Student: The target is a DUF2524 family protein from Bacillus timonensis: MDKDPQLKEFLEQQIQWCKSQDHILEEIDIKLYEMKRIAEYALEHEFNSEKAKKLNGQLNELINEVHCLEKQLRTIVH

The starting minibinder is: MKEEIKKILKKLEKEAGDEDVSEAARALSDLLSAFKNLMPLFPEAMEDDDEESERVKKKKKERAEIIQEIAVILLQLLIELLEELEEEKKKKQ

Folding the sequences together gives this model.
């Protein structure tokens, strides 16, 4: 009677779930640091209305991506 | 601390409403929009659950610190825009 294949498959699925969670969390961190980087660049250089519009657009895009990643995290965890 | 932020925002809203400085008002409005859009990331929708693991708590704290750093940078840029607006108004007088 070989019931251990189902246990192995379950454990492998748990490992894959953990890797998926870590990946999502890393993506969120990457995007937060990118937001910081572009804000720092704006502070270190000339800042005008055109660059403010660009910064707002770039931050908005990254913020929306973080929201999407947070939704993926909740869906997987349940 | 929080009063300082409210004071800055109140001043910025007044300057953004000045139609005589439309380019600077647009920049101020765009930066205010970015700041307002950032705030919902910070803090995460709060359920203070003491049962959360220490790893999760540490991760939330690290995220909040990064978001706070971004917010400070945006406030510094807002202050620089206000100073530029004030200089432009002096030149037109």
């Amino acid at each position: 009677m070989d019931k251990d294949p189902q246990l192995k498959e379950f454990l492998e699925q748990q490992i894959q779930w953990c890797k998926s969670q870590d990946h999502i969390l890393e993506e969120i961190d990457i995007k937060l640091y990118e937001m910081k980087r572009i804000a720092e660049y704006a502070l270190e250089h000339e800042f005008n209305s055109e660059k403010a519009k660009k910064l707002n657009g770039q931050l908005n895009e990254l913020i929306n991506e973080v929201h999407c990643l947070e939704k993926q995290l909740r869906t997987i965890v349940h | 601390m929080k009063e300082e932020i409210k004071k800055i925002l109140k001043k910025l809203e007044k300057e953004a409403g000045d139609e005589d400085v439309s380019e600077a008002a647009r920049a101020l409005s765009d930066l205010l929009s970015a700041f307002k859009n950032l705030m919902p990331l910070f803090p995460e929708a709060m359920e203070d659950d003491d049962e959360e693991s220490e790893r999760v708590k540490k991760k939330k704290k690290e995220r909040a610190e990064i978001i706070q750093e971004i917010a400070v940078i945006l406030l510094q840029l807002l202050i620089e825009l206000l100073e530029e607006l004030e200089e432009e108004k002096k030149k037109k007088q």

All structures and binding effects here are computed, not measured.

What comes of asparagine in place of the binder's Leu74, with aspartate in place of Glu84?

Tutor: A predicted collapse. In the third helix, Leu74 packs against the target's Leu59, while Glu84 only grazes its Phe47. The variant has no reliable docked position. A polar amide may suit that greasy spot poorly, but the two edits cannot be separated. The starting design remains the parent, the one we edit next.

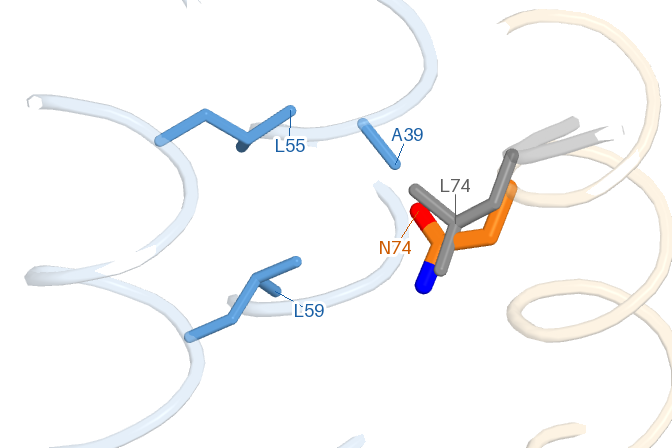
Asparagine (orange) in place of Leu74 (gray), with the target's Ala39, Leu55 and Leu59 in blue. These views use one predicted model apiece and draw its polar contacts as dashes; the text goes by what most predictions agree on, which may be fewer bonds.

Student: What do valine in place of Ala45 and histidine in place of Arg63 do to the interaction?

Tutor: They tighten it in the prediction, and both are carried forward. Val45, in the second helix, just reaches the target's Glu70. In the third helix, Arg63 lies against the target's Ile28 and Leu32 and pairs with Glu70. Histidine gives up that salt bridge but adds packing on Leu25 and Asp29 and a hydrogen bond to Leu25's backbone. A compact ring may fit better there, though neither edit is tried alone.

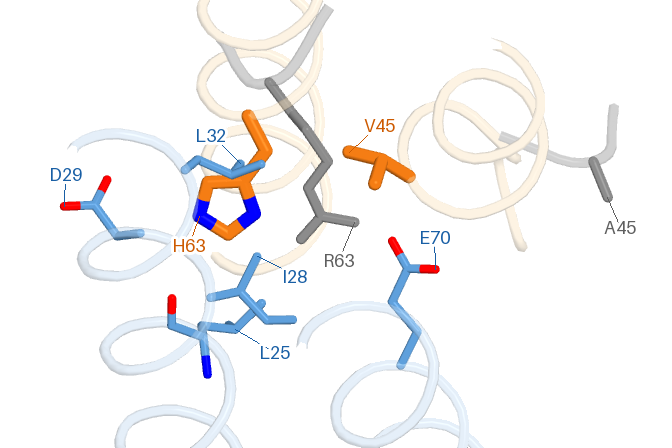
Histidine in place of Arg63 and valine in place of Ala45, with the target's Leu25, Ile28, Asp29, Leu32 and Glu70.

Student: Should I worry about methionine in place of Lys59?

Tutor: Yes, binding is predicted to worsen, so lysine stays. Both side chains lie against the target's Leu25, but only lysine forms a salt bridge with its Asp29. The charge probably matters at this third-helix position.

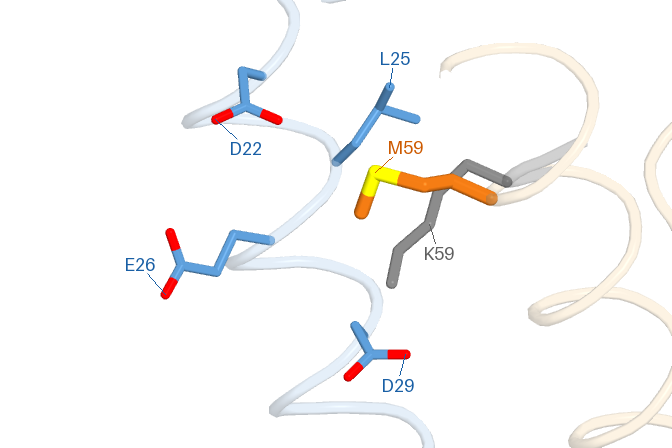
Methionine in place of Lys59, near the target's Leu25 and Asp29.

Student: Is lysine in place of Glu47 deleterious?

Tutor: No, it is predicted to be neutral, and the parent stands. Neither side chain makes lasting contact with the target from this loop.

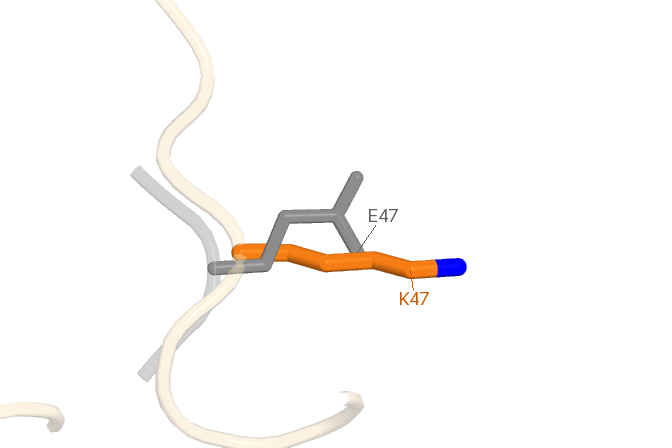
Lysine in place of Glu47, with no target residue close enough to draw.

Student: Is valine in place of Leu74 favourable?

Tutor: Neither favourable nor harmful, as modelled, and leucine stays. The shorter valine only brushes the target's Leu59, so close packing there seems dispensable, at least with a hydrophobic replacement.

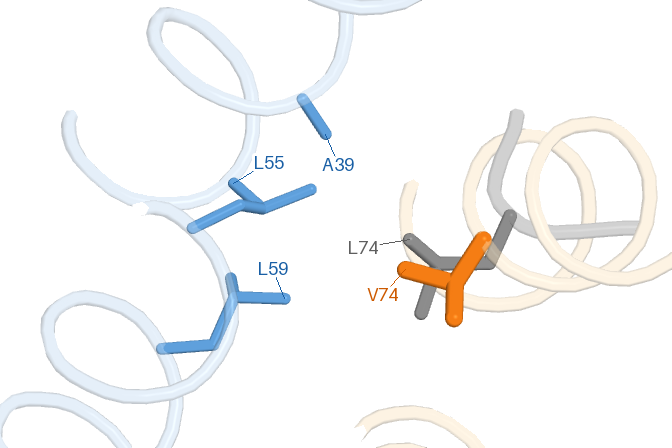
Valine in place of Leu74, near the target's Ala39, Leu55 and Leu59.

Student: Would alanine in place of Pro40 gain or lose affinity?

Tutor: It is expected to gain, and this becomes the parent. Neither residue holds on to the target, so direct contacts do not explain it. Alanine restores a backbone hydrogen-bond donor that proline lacks, which may steady the second helix. Elsewhere, the binder's Leu81 gains packing on the target's Asn48 and Ala52, while some other contacts lapse.

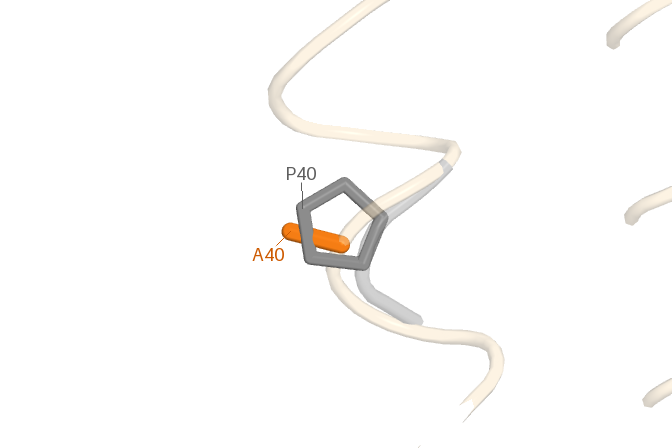
Alanine in place of Pro40, with no target residue close enough to draw.

Student: Briefly, what comes of methionine in place of Leu31, with arginine in place of Glu69?

Tutor: No predicted change, and neither is kept. In the second helix, methionine trades the target's Phe47 for Leu55 while still touching Asn56. In the third, arginine lies against the target's Lys36 without glutamate's salt bridge. That pairing may be dispensable, unless methionine compensates.

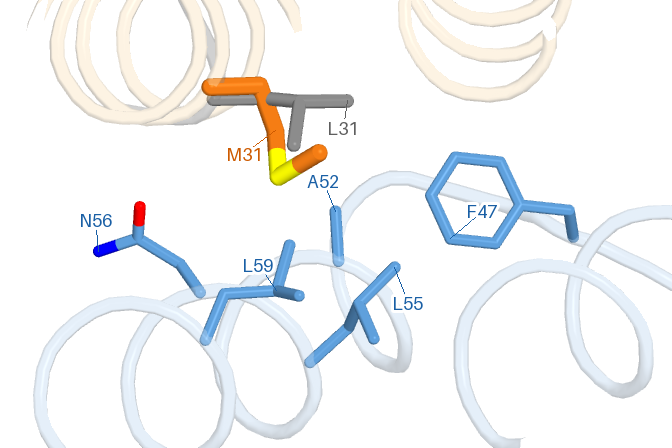
Methionine in place of Leu31, near the target's Phe47, Leu55 and Asn56.

Student: What do valine in place of Leu31 and lysine in place of Glu47 do?

Tutor: Nothing notable; the modelled interaction holds and the parent stays. Valine keeps the target's Phe47 but loses Asn56. In this parent, Glu47 pairs with the target's Arg74, and lysine puts a like charge there instead. The loop's exposure to water may soften the repulsion.

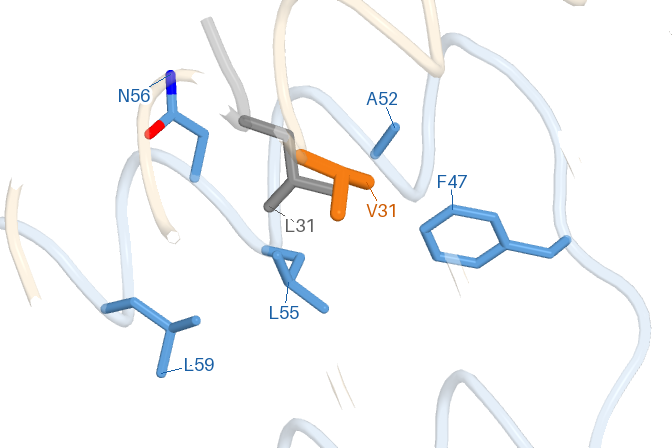
Valine in place of Leu31, near the target's Phe47 and Asn56.

Student: How does binding fare with histidine in place of Leu77?

Tutor: It is predicted to worsen, so leucine stays. From the third helix, Leu77 packs against the target's hydrophobic Ala42, Leu43 and Phe47. Histidine keeps the first two and hydrogen-bonds to Leu43's backbone, but loses Phe47, which may be the cost.

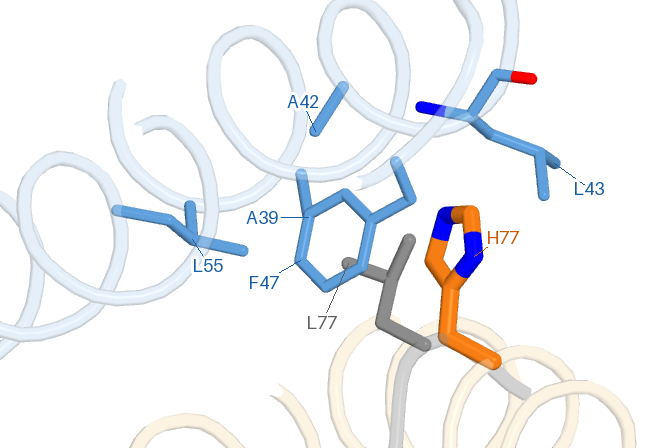
Histidine in place of Leu77, near the target's Ala42, Leu43 and Phe47.

Student: Is asparagine in place of Ala34 deleterious?

Tutor: No, it is neutral in the prediction, and the parent stands. Alanine, in the second helix, touches the target's Leu59. Asparagine adds packing on Asn60 and Ile63 and hydrogen bonds to Asn56 and Asn60. The binder's Asn37 loses its own hold on Asn60 and Ile63, however, so the gains may cancel out.

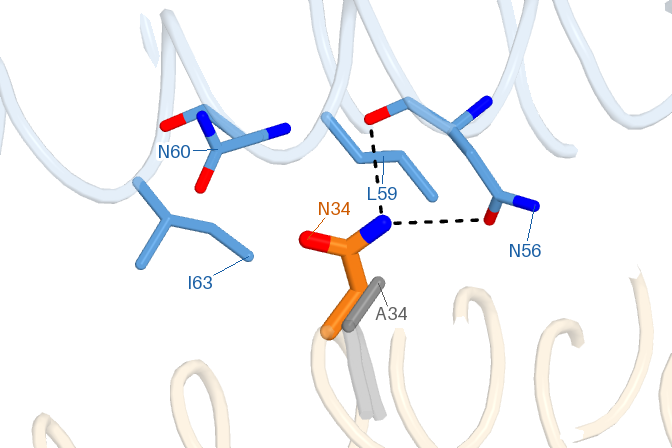
Asparagine in place of Ala34, near the target's Asn56, Leu59, Asn60 and Ile63.

Student: Is serine in place of Glu51 favourable?

Tutor: It is modelled as neutral and is not kept. Neither residue engages the target steadily from this loop.

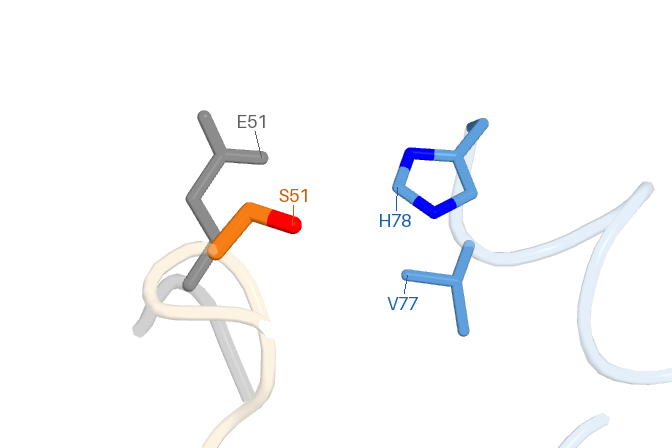
Serine in place of Glu51, near the target's Val77 and His78.

Student: Would aspartate in place of Ala34 gain or lose affinity?

Tutor: Neither, by prediction, so the parent stays. Aspartate touches the target's Leu59 as alanine does, and the binder's Asn37 again loses its contacts. The position seems to tolerate small polar residues, even charged ones.

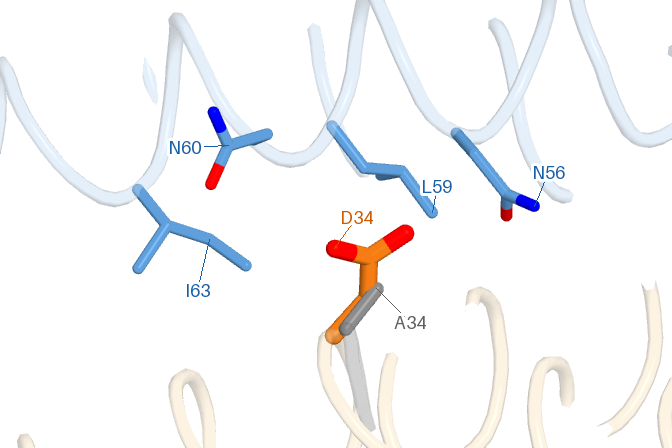
Aspartate in place of Ala34, near the target's Asn56, Leu59 and Asn60.

Student: Briefly, what comes of threonine in place of Leu31, asparagine in place of Ala34, arginine in place of Glu47 and arginine in place of Lys60?

Tutor: A predicted improvement, and all four are carried forward. Thr31 gives up the target's Phe47 and, like Asn34, hydrogen-bonds to its Asn56. In the third helix, Lys60 only skims the target's Leu73, whereas Arg60 forms a salt bridge with Glu70. Arg47 lies against the target's Arg74 despite their like charges, and the binder's Glu44 takes over that salt bridge. The new polar pairings may explain the gain, but no single edit can be credited, and Asn34 alone is neutral.

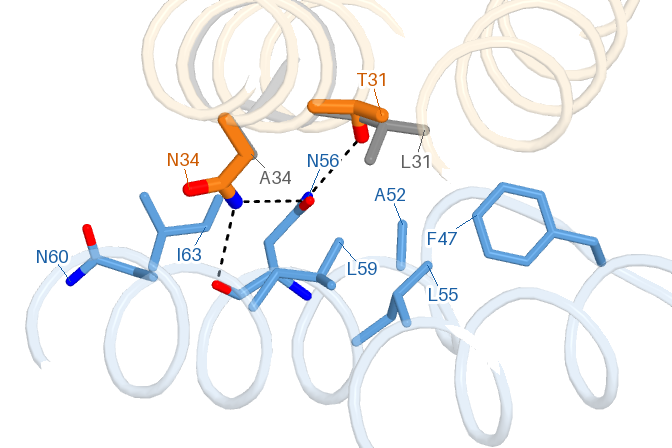
Asparagine in place of Ala34 and threonine in place of Leu31, near the target's Phe47, Asn56, Leu59 and Asn60.

Student: What does alanine in place of Glu44 do?

Tutor: Nothing notable in the prediction, and glutamate stays. Alanine, in the second helix, loses the salt bridge and only grazes the target's Glu70 and Arg74, so that pairing apparently adds little.

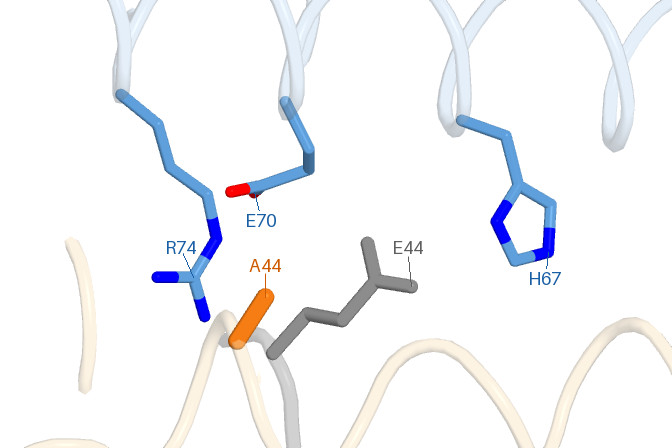
Alanine in place of Glu44, near the target's Glu70 and Arg74.

Student: Should I worry about arginine in place of Glu23, aspartate in place of Glu44, leucine in place of Ile67 and arginine in place of Leu77?

Tutor: Yes, binding is predicted to worsen sharply, and none is kept. In the second helix, Arg23 loses the salt bridge to the target's Lys53, while Asp44 keeps the one to Arg74. In the third, Leu67 slackens against the target's Leu32, and Arg77 keeps Ala42 but loses Leu43 and Phe47. A charge in that hydrophobic patch is a plausible cause, though not an isolated one.

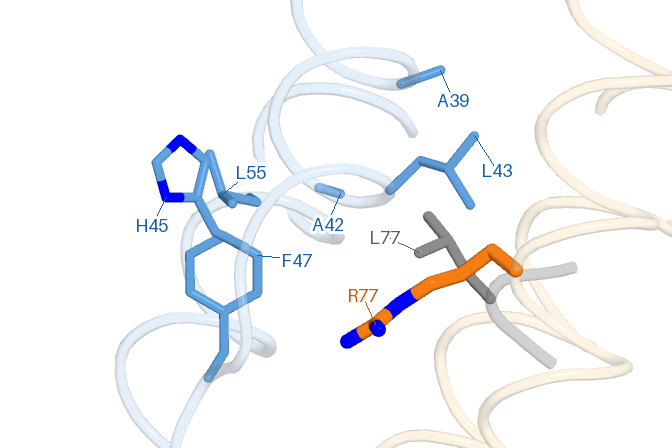
Arginine in place of Leu77, near the target's Ala42, Leu43 and Phe47.

Student: Is histidine in place of Leu77 deleterious on the current parent?

Tutor: No, here it is predicted to be neutral, and leucine stays. Histidine now keeps the target's Leu43 and Phe47, trading Ala42 for Ala39, whose backbone it hydrogen-bonds. The contrast with the earlier histidine trial suggests that holding Phe47 matters.

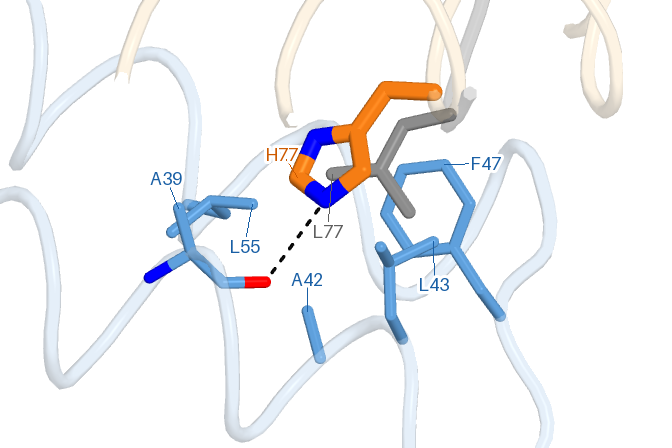
Histidine in place of Leu77, near the target's Ala39, Leu43 and Phe47.

Student: Is lysine in place of Leu41 favourable?

Tutor: No, it is strongly unfavourable as modelled, so the parent stands. From the second helix, Leu41 packs against the target's Val66 and His67. Lysine finds no steady contact, and the binder shifts on the target. Leucine probably acts as a hydrophobic anchor that a charged side chain cannot replace.

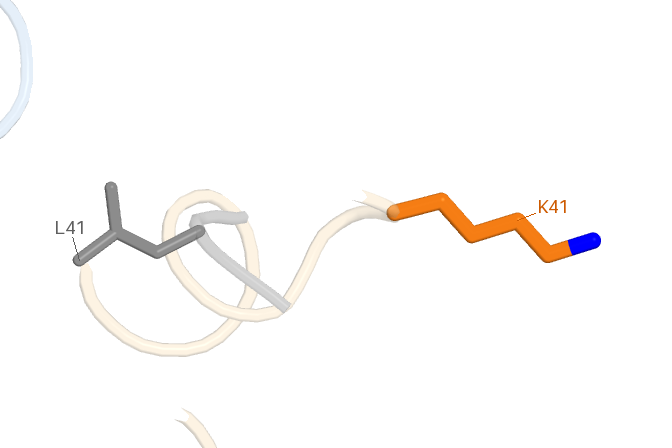
Lysine in place of Leu41, with the old binder laid onto the new pose and no target residue close enough to draw.

Student: Would arginine in place of Val45, tyrosine in place of Glu51, arginine in place of Ile70 and tyrosine in place of Leu81 gain or lose affinity?

Tutor: They are expected to lose a great deal, and none is kept. No dependable pose emerges. In the parent, Val45 and Glu51 hardly touch the target, but Ile70 packs against its Met35 and Lys36, and Leu81 against its Phe47, Asn48, Ser49 and Ala52. Added charge or bulk at these two third-helix positions could be responsible, but the edits cannot be disentangled.

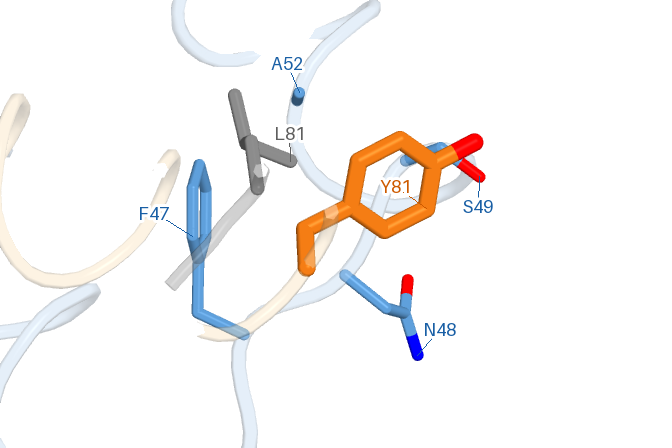
Tyrosine in place of Leu81, laid onto the parent's pose, near the target's Phe47, Asn48, Ser49 and Ala52.

Student: What comes of leucine in place of Ile73?

Tutor: Nothing, by prediction, and isoleucine stays. From the third helix, both isomers pack against the target's Ala39, Glu40 and Leu43, so the branching seems unimportant.

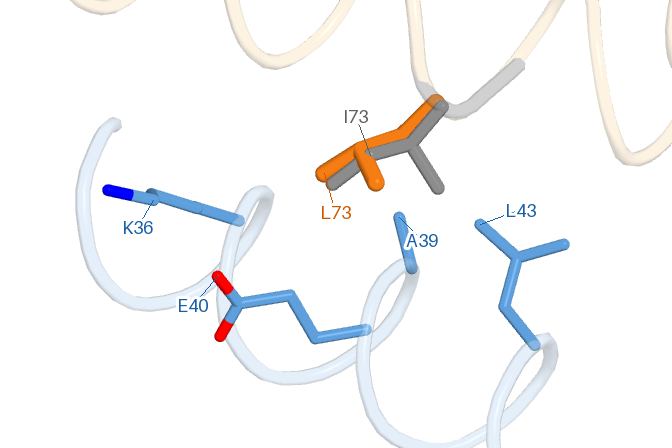
Leucine in place of Ile73, near the target's Ala39, Glu40 and Leu43.

Student: Which design is best overall?

Tutor: The current parent, with Thr31, Asn34, Ala40, Val45, Arg47, Arg60 and His63. Its interface is confidently modelled, and it is predicted to bind far better than the start: MKEEIKKILKKLEKEAGDEDVSEAARALSDTLSNFKNLMALFPEVMRDDDEESERVKKKRKEHAEIIQEIAVILLQLLIELLEELEEEKKKKQ

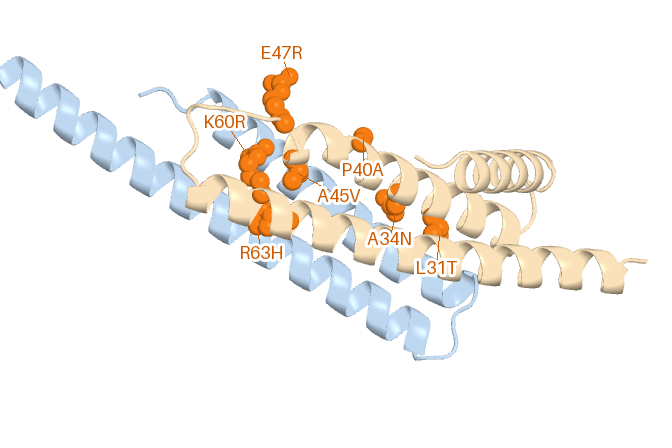
The final complex, with the target pale blue, the binder pale orange and the changed side chains as orange spheres.

Student: What does this target want from a binder?

Tutor: The predictions favor two helices with a largely hydrophobic face. The binder's Leu41 covers the target's Val66 and His67, while Ile66, Ile70, Ile73, Leu77 and Leu81 follow the target from Leu32 to Ala52. Leucine also serves at binder position 73, and valine at 74.

They favor a positive charge at binder position 59, facing the target's Asp29, and alanine over proline at 40. His63 near the target's Leu25, Thr31 and Asn34 at its Asn56, and Arg60 at its Glu70 are supported only as parts of combinations. Binder positions 44, 47 and 51 appear forgiving.

They argue against lysine at binder position 41, removing the charge at 59, and replacements at 77 that let go of the target's Phe47. Less certainly, since these come with other edits, they disfavor arginine at 70, asparagine at 74 and tyrosine at 81.